Side-chain requirements of a minibinder against a heavy metal transport/detoxification protein

The starting design is an 83-residue minibinder that lays two helices against a heavy metal transport/detoxification protein from Gemmobacter aquaticus. All structures and binding effects described here are computed predictions, not experimental measurements.

Target sequence, which may be one domain of the protein: MIRFNIPDMNCGHCRASIEAALTPMPGVNALRFDIDGRMIEVEGDAPAAEIIQVLDAIGFPAKVLG

Starting binder sequence: SPEERELRQMIKNYLRILKAVRKNLKKAESSSETSRTALYPVAKVLVDIRADILEAAERVPGGAGERLLEEMMEREKEIAAED

Here is the predicted structure of the unmutated complex.
Amino acid sequence: MIRFNIPDMNCGHCRASIEAALTPMPGVNALRFDIDGRMIEVEGDAPAAEIIQVLDAIGFPAKVLG
Amino acid sequence: SPEERELRQMIKNYLRILKAVRKNLKKAESSSETSRTALYPVAKVLVDIRADILEAAERVPGGAGERLLEEMMEREKEIAAED
Repeated sequence: MIRFNIPDMNCGHCRASIEAALTPMPGVNALRFDIDGRMIEVEGDAPAAEIIQVLDAIGFPAKVLG
Repeated sequence: SPEERELRQMIKNYLRILKAVRKNLKKAESSSETSRTALYPVAKVLVDIRADILEAAERVPGGAGERLLEEMMEREKEIAAED
């Protein structure tokens, strides 16, 4: 499970867009959202770099939370 | 008003995502399958988001909802015209 900070994720439509982008990715098994914390948790073995690339492509620059 | 502020935020987010998806779909026409796999579902969701914005604008008091929709549509045209 990997956590990402997504500063621009501030609404329900943001969540809907991110969910639509990440759910079809191989190795993404579950997503959890914390809008107030600007954070998502991704379960599975999808590479973090690919997740960041997809998020950036839809307008949500992201960083892995250590 | 809270309704106007919320609508303005919805529009701002919608336009940011639309611009990013449009830009990257154009690049993906000749590139990565991974990007295309993610971009098309989001483009589809944007249709639903736009419909929600139109609905939300009806609930904004006064004429502010209609004004914000006009601004959104002008920005959509600008985004569509970008190379």

On the binder's first helix, N13, R16 and I17 meet the target loops that carry D8, N10, C11, G59 and F60. Binder A20 and V21 rest on target I58, and binder N24 hydrogen-bonds to the backbone of target A57. On the second helix, A38, L39, P41, V42 and V45 cover a largely nonpolar helical surface formed by target A16, S17, A20, A21, V54, A57 and I58. Further along, binder I49 and D52 meet target H13. Below, target residues are always marked as such, and all others belong to the binder. Each mutant is made from, and compared with, the current lead, which is initially the starting design.

1. N24V is predicted to destabilize the complex strongly. Valine still touches target A57, but it has no amide to make the hydrogen bond to that residue's backbone. The second helix also shifts its contacts, with A38 losing target V54 and L39 losing target A57, so the bond may help to seat the whole binder.

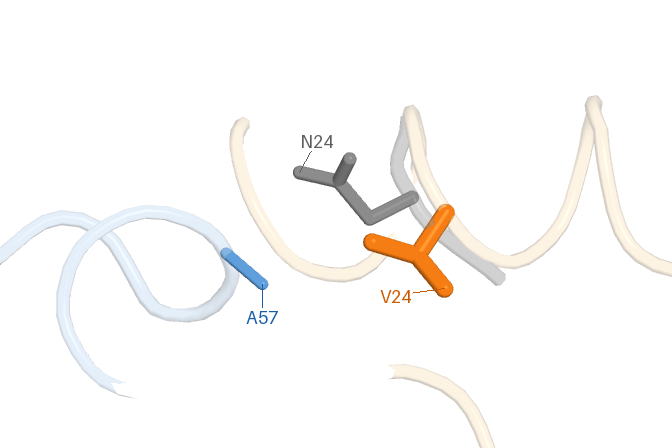
N24V is shown beside target A57, with the old side chain in gray, the new one in orange and the target in blue. Throughout, dashed lines are the polar contacts of just the one model drawn; the text goes by what most predictions agree on, which may be fewer bonds.

2. With L39V, on the second helix, the prediction is a less stable complex. Valine keeps the contact with target A57, but A38 loses target A21 and V42 loses target A20. A shorter side chain, branched close to the backbone, may hold the helix less well against this surface.

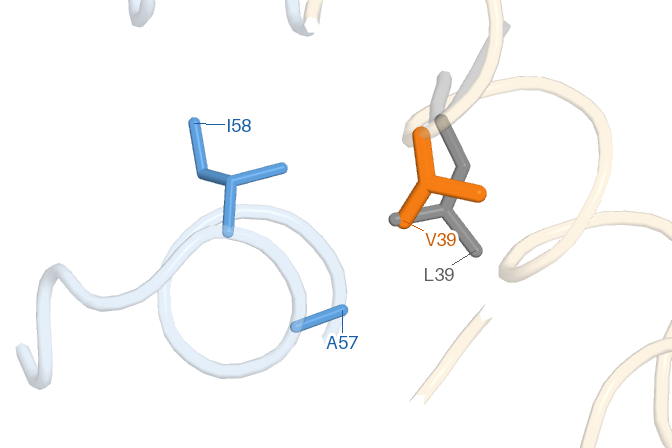
L39V is shown with target A57 and I58.

3. Together, P41I and V42R are predicted to destabilize the complex greatly. In the current lead, P41 touches target A20, and V42 sits among target S17, A20, A21 and I58. The mutant cannot be placed reliably, so its contacts are unknown. A long, charged arginine seems a poor match for the valine's mostly nonpolar site, although its effect cannot be separated from that of P41I.

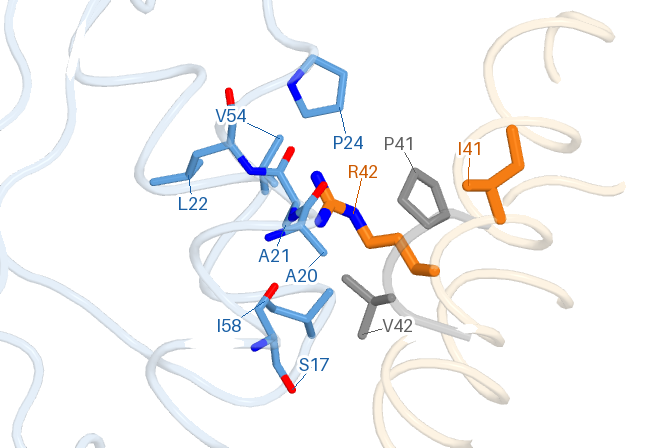
V42R and P41I are laid onto the earlier design's pose, near target residues including S17, A20, A21 and I58.

4. The pair S31L and S35L is predicted to stabilize the complex, and this mutant becomes the current lead. Position 31 lies in a loop and makes no lasting target contact as either residue. On the second helix, S35 only grazes target Q53, whereas L35 lies against target Q53 and V54, though L39 loses its hold on target A57. Added nonpolar burial at position 35 is a plausible explanation, but L31 may also contribute.

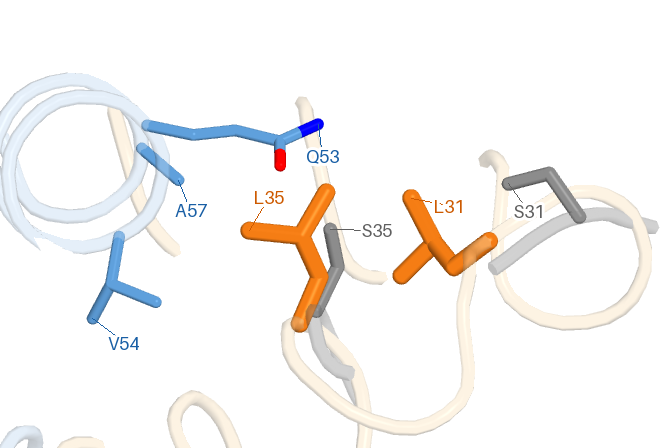
S35L and S31L are shown with target Q53, V54 and A57.

5. Combining Q9N with R16L, both on the first helix, is expected to destabilize the complex. Position 9 remains at the fringe, near target N10. R16 lies against target D8 and hydrogen-bonds to the backbone of target D8 and G59, whereas leucine keeps no persistent contact. Losing this bridge between target loops is the likelier cause.

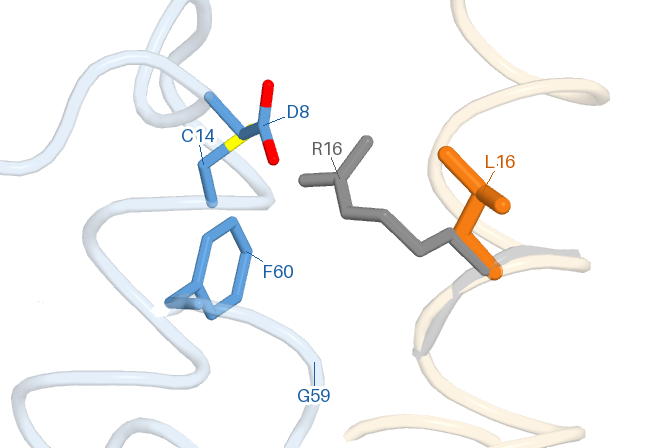
R16L is shown with target D8, C14, G59 and F60.

6. The mutant carrying N13D and L35I has lower predicted stability as a complex. N13 hydrogen-bonds to target N10 and rests against target C11 and C14, while aspartate, whose charged side chain cannot donate a hydrogen bond, only brushes them. Isoleucine at 35 likewise makes only faint contact with target Q53, V54 and A57, and A38 loses target V54. Either mutation could account for the result.

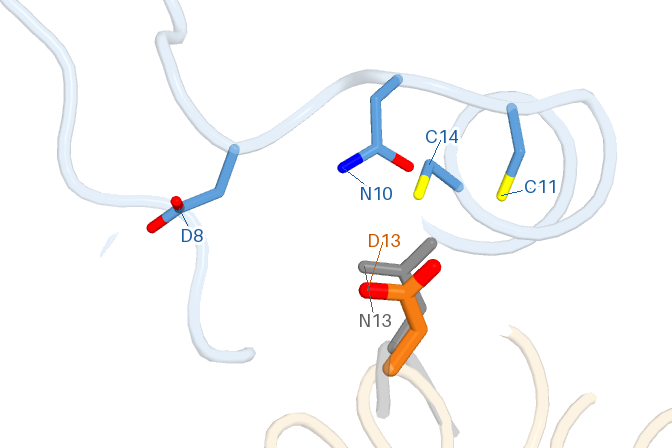
N13D is shown with target D8, N10, C11 and C14.

7. Strong destabilization is predicted for L39F. The leucine only skims target A57 and I58 in the current lead, and phenylalanine engages both more fully. However, A38 loses target V54 and V42 loses target S17. The ring may prop the helix away from the target, gaining local contact at its neighbours' expense.

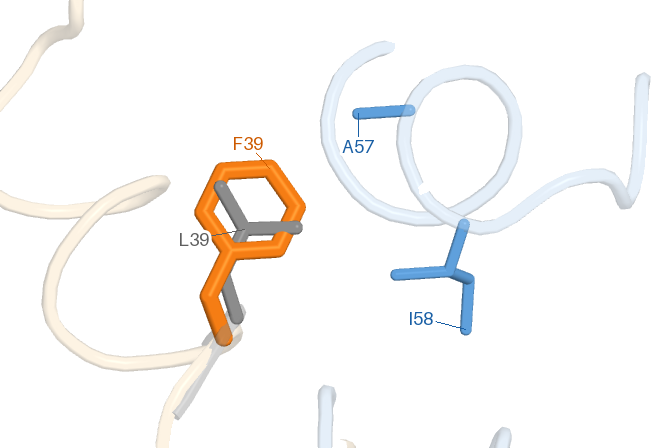
L39F is shown with target A57 and I58.

8. L35S with I49T is predicted to destabilize the complex. Returning to serine leaves only glancing contact with target Q53, V54 and A57, while A38 loses target V54 and V42 loses target A20. Threonine at 49 still meets target H13. The result fits a useful role for L35, although the smaller, more polar residue at 49 may share the cost.

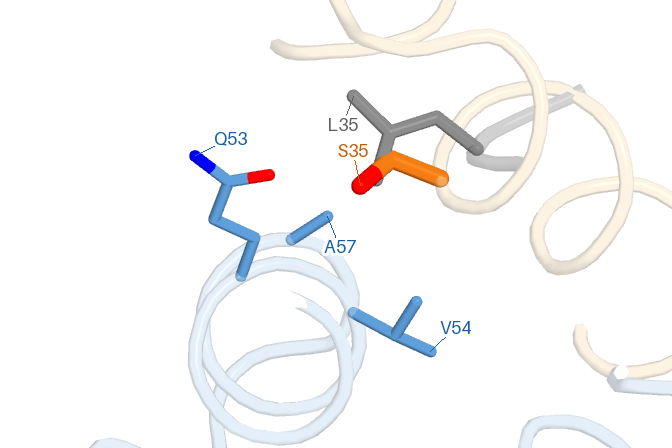
L35S is shown with target Q53, V54 and A57.

9. P41A stabilizes the modelled complex and joins S31L and S35L in the current lead. Alanine touches target A20 as proline does. L39 regains target A57, while A38 loses target V54 and V42 loses target A20, so the contacts alone do not explain the gain. Proline lacks a backbone NH, and replacing it may allow a more regular second helix.

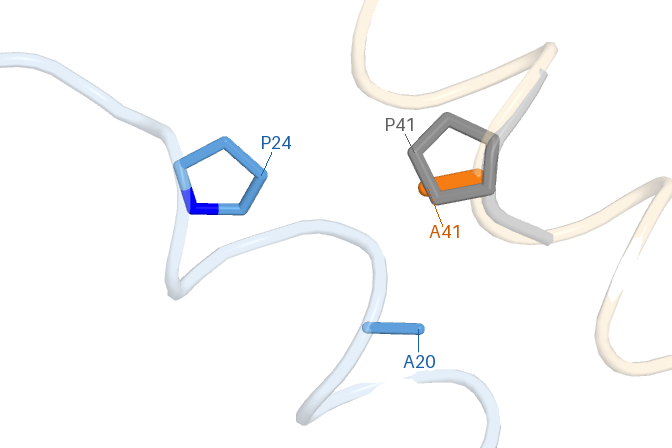
P41A is shown with target A20 and P24.

10. For D52N, the prediction is destabilization. Asparagine stays against target H13 but loses the hydrogen bond that aspartate makes to it. Because the side chains are almost the same size, the result suggests that this histidine prefers a carboxylate, the stronger hydrogen-bond acceptor.

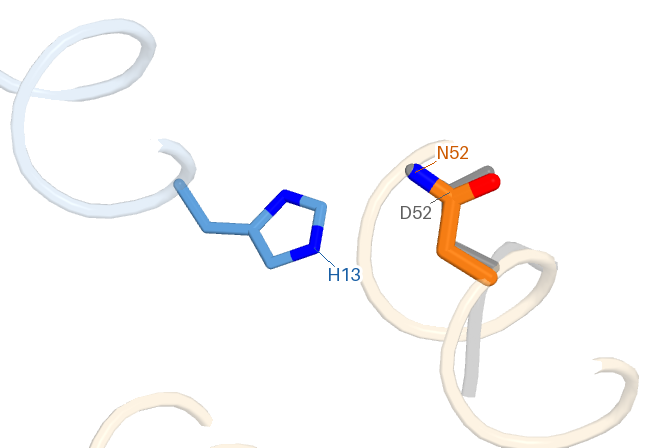
D52N is shown with target H13.

11. M10T and V45H together give a far less stable predicted complex. Position 10, on the first helix, hardly reaches target H13 as either residue. V45 rests on target A16, and histidine extends that contact to target S17. A bulky, polar ring may fit poorly where the helices run close together, but the contacts show no clear defect, and threonine could also weaken the binder's own helix.

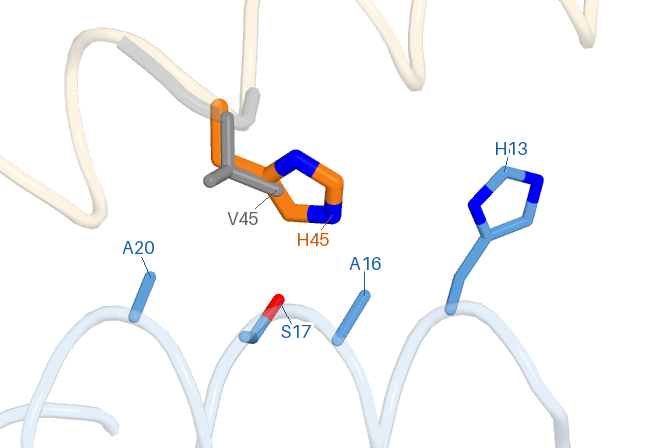
V45H is shown with target H13, A16, S17 and A20.

12. T34K is predicted to destabilize the complex. In the current lead, this second-helix threonine touches target M25 and hydrogen-bonds to target E50. Lysine forms a salt bridge with that glutamate but gives up the methionine, and T37 loses its contact with target P24. The charge pair apparently fails to repay the lost close fit.

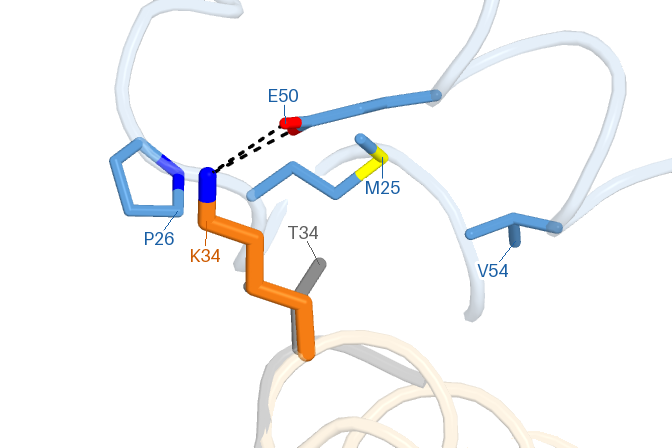
T34K is shown with target M25, P26, E50 and V54.

13. Pairing V21Y with L39E is predicted to destabilize the complex severely. V21 and L39 cover target I58 and A57, respectively, and the mutant has no dependable bound arrangement from which to read new contacts. Tyrosine may crowd this nonpolar patch and glutamate may bring an unpaired charge into it, but their shares are unresolved.

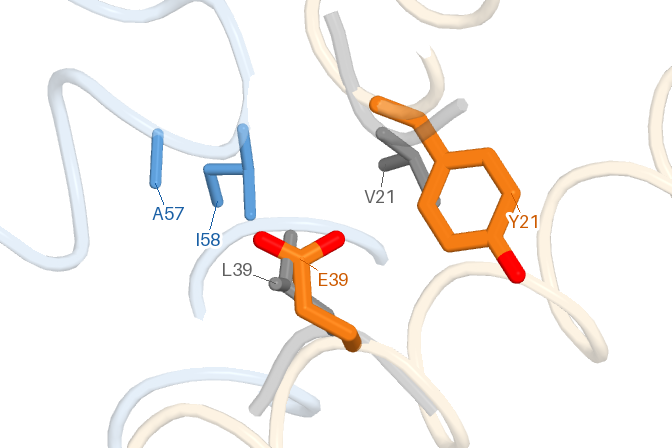
L39E and V21Y are shown with target A57 and I58.

14. L39W brings a large predicted loss of complex stability. Leucine lies against target A57, whereas the tryptophan mutant cannot be positioned with confidence. Taken with the valine and phenylalanine results, this suggests a site suited to leucine's size and shape, where aromatic bulk costs more than shortening.

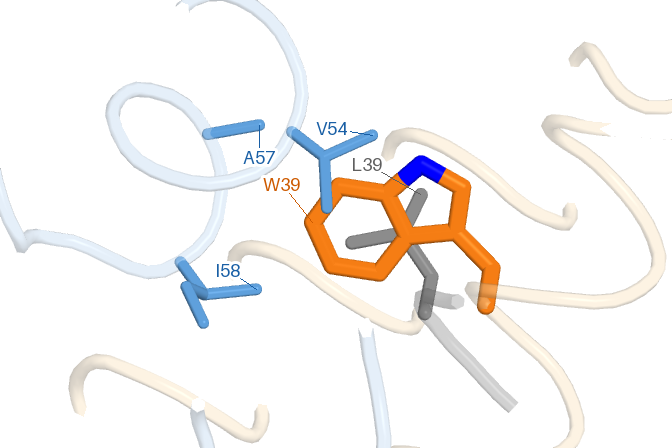
L39W is shown with target V54, A57 and I58.

15. R16A with D52V is expected to destabilize the complex strongly. Alanine loses the arginine's hydrogen bonds to target D8 and G59, and valine touches target H13 without bonding to it. A new contact between L35 and target A57 does not compensate. Polar anchors disappear from both helices, and the earlier mutants at these positions suggest that both losses matter.

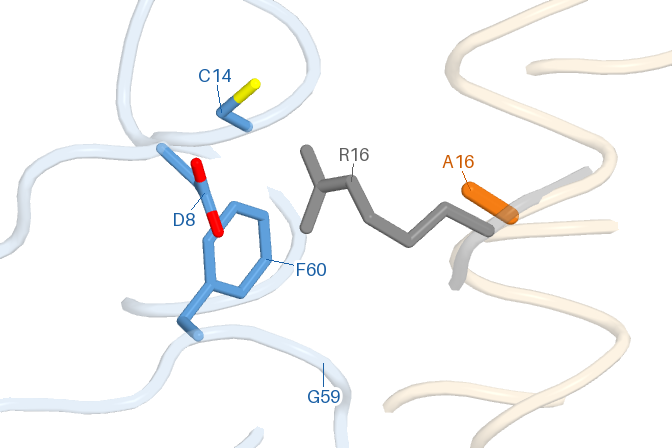
R16A is shown with target D8, C14, G59 and F60.

16. With N24D and I49L, the complex is predicted to be much less stable. Leucine preserves the contact with target H13, and aspartate remains against target A57 but loses the backbone hydrogen bond. A backbone carbonyl needs a donor, which neither a carboxylate nor the earlier valine supplies. This points to position 24, although I49L is not tested alone.

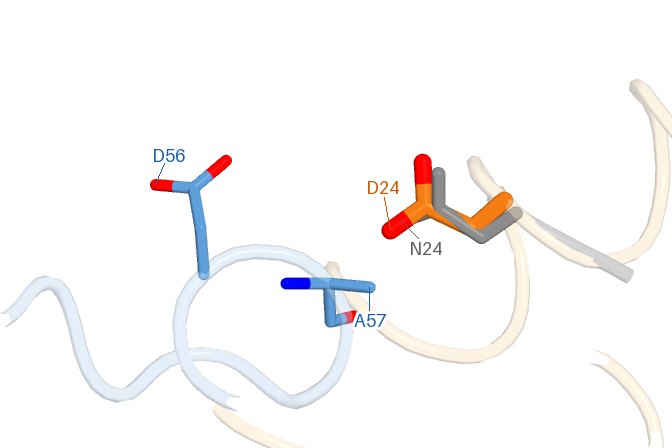
N24D is shown with target D56 and A57.

The best design overall is mutant 9, which carries S31L, S35L and P41A. Its complex is predicted to be far more stable than that of the starting design, and its interface is modelled with confidence.

Final binder sequence: SPEERELRQMIKNYLRILKAVRKNLKKAESLSETLRTALYAVAKVLVDIRADILEAAERVPGGAGERLLEEMMEREKEIAAED

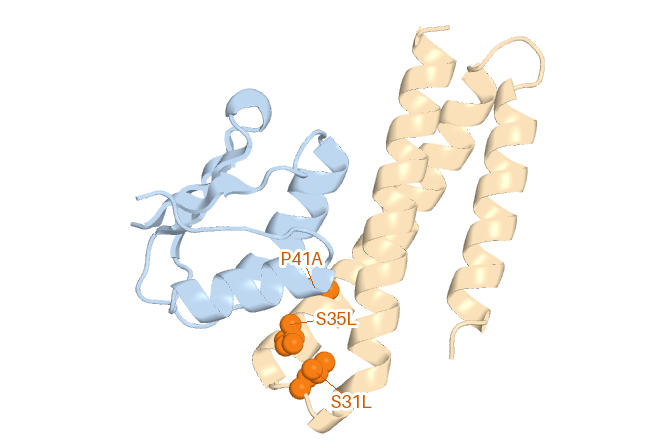
The final complex is shown with the target in pale blue, the binder in pale orange and the side chains from S31L, S35L and P41A as orange spheres.

The predictions favor a binder that covers this target's nonpolar helical surface with modestly sized aliphatic side chains. These include A20 and V21 at target I58, L35 at target V54, L39 at target A57, and V42 and V45 along the helix bearing target A16, S17 and A21. Alanine is preferred to proline at position 41.

Around this centre, the predictions favor specific polar partners: an amide at 24 for the backbone of target A57, a carboxylate at 52 for target H13, and threonine at 34 for target M25 and E50. Paired mutations also support keeping R16 for the backbone of target D8 and G59, and N13 for target N10. The changes to avoid are aromatic rings or valine at 39, substitutions that keep a contact but remove its hydrogen bond, and, less certainly, bulky or charged residues at 21, 42 and 45.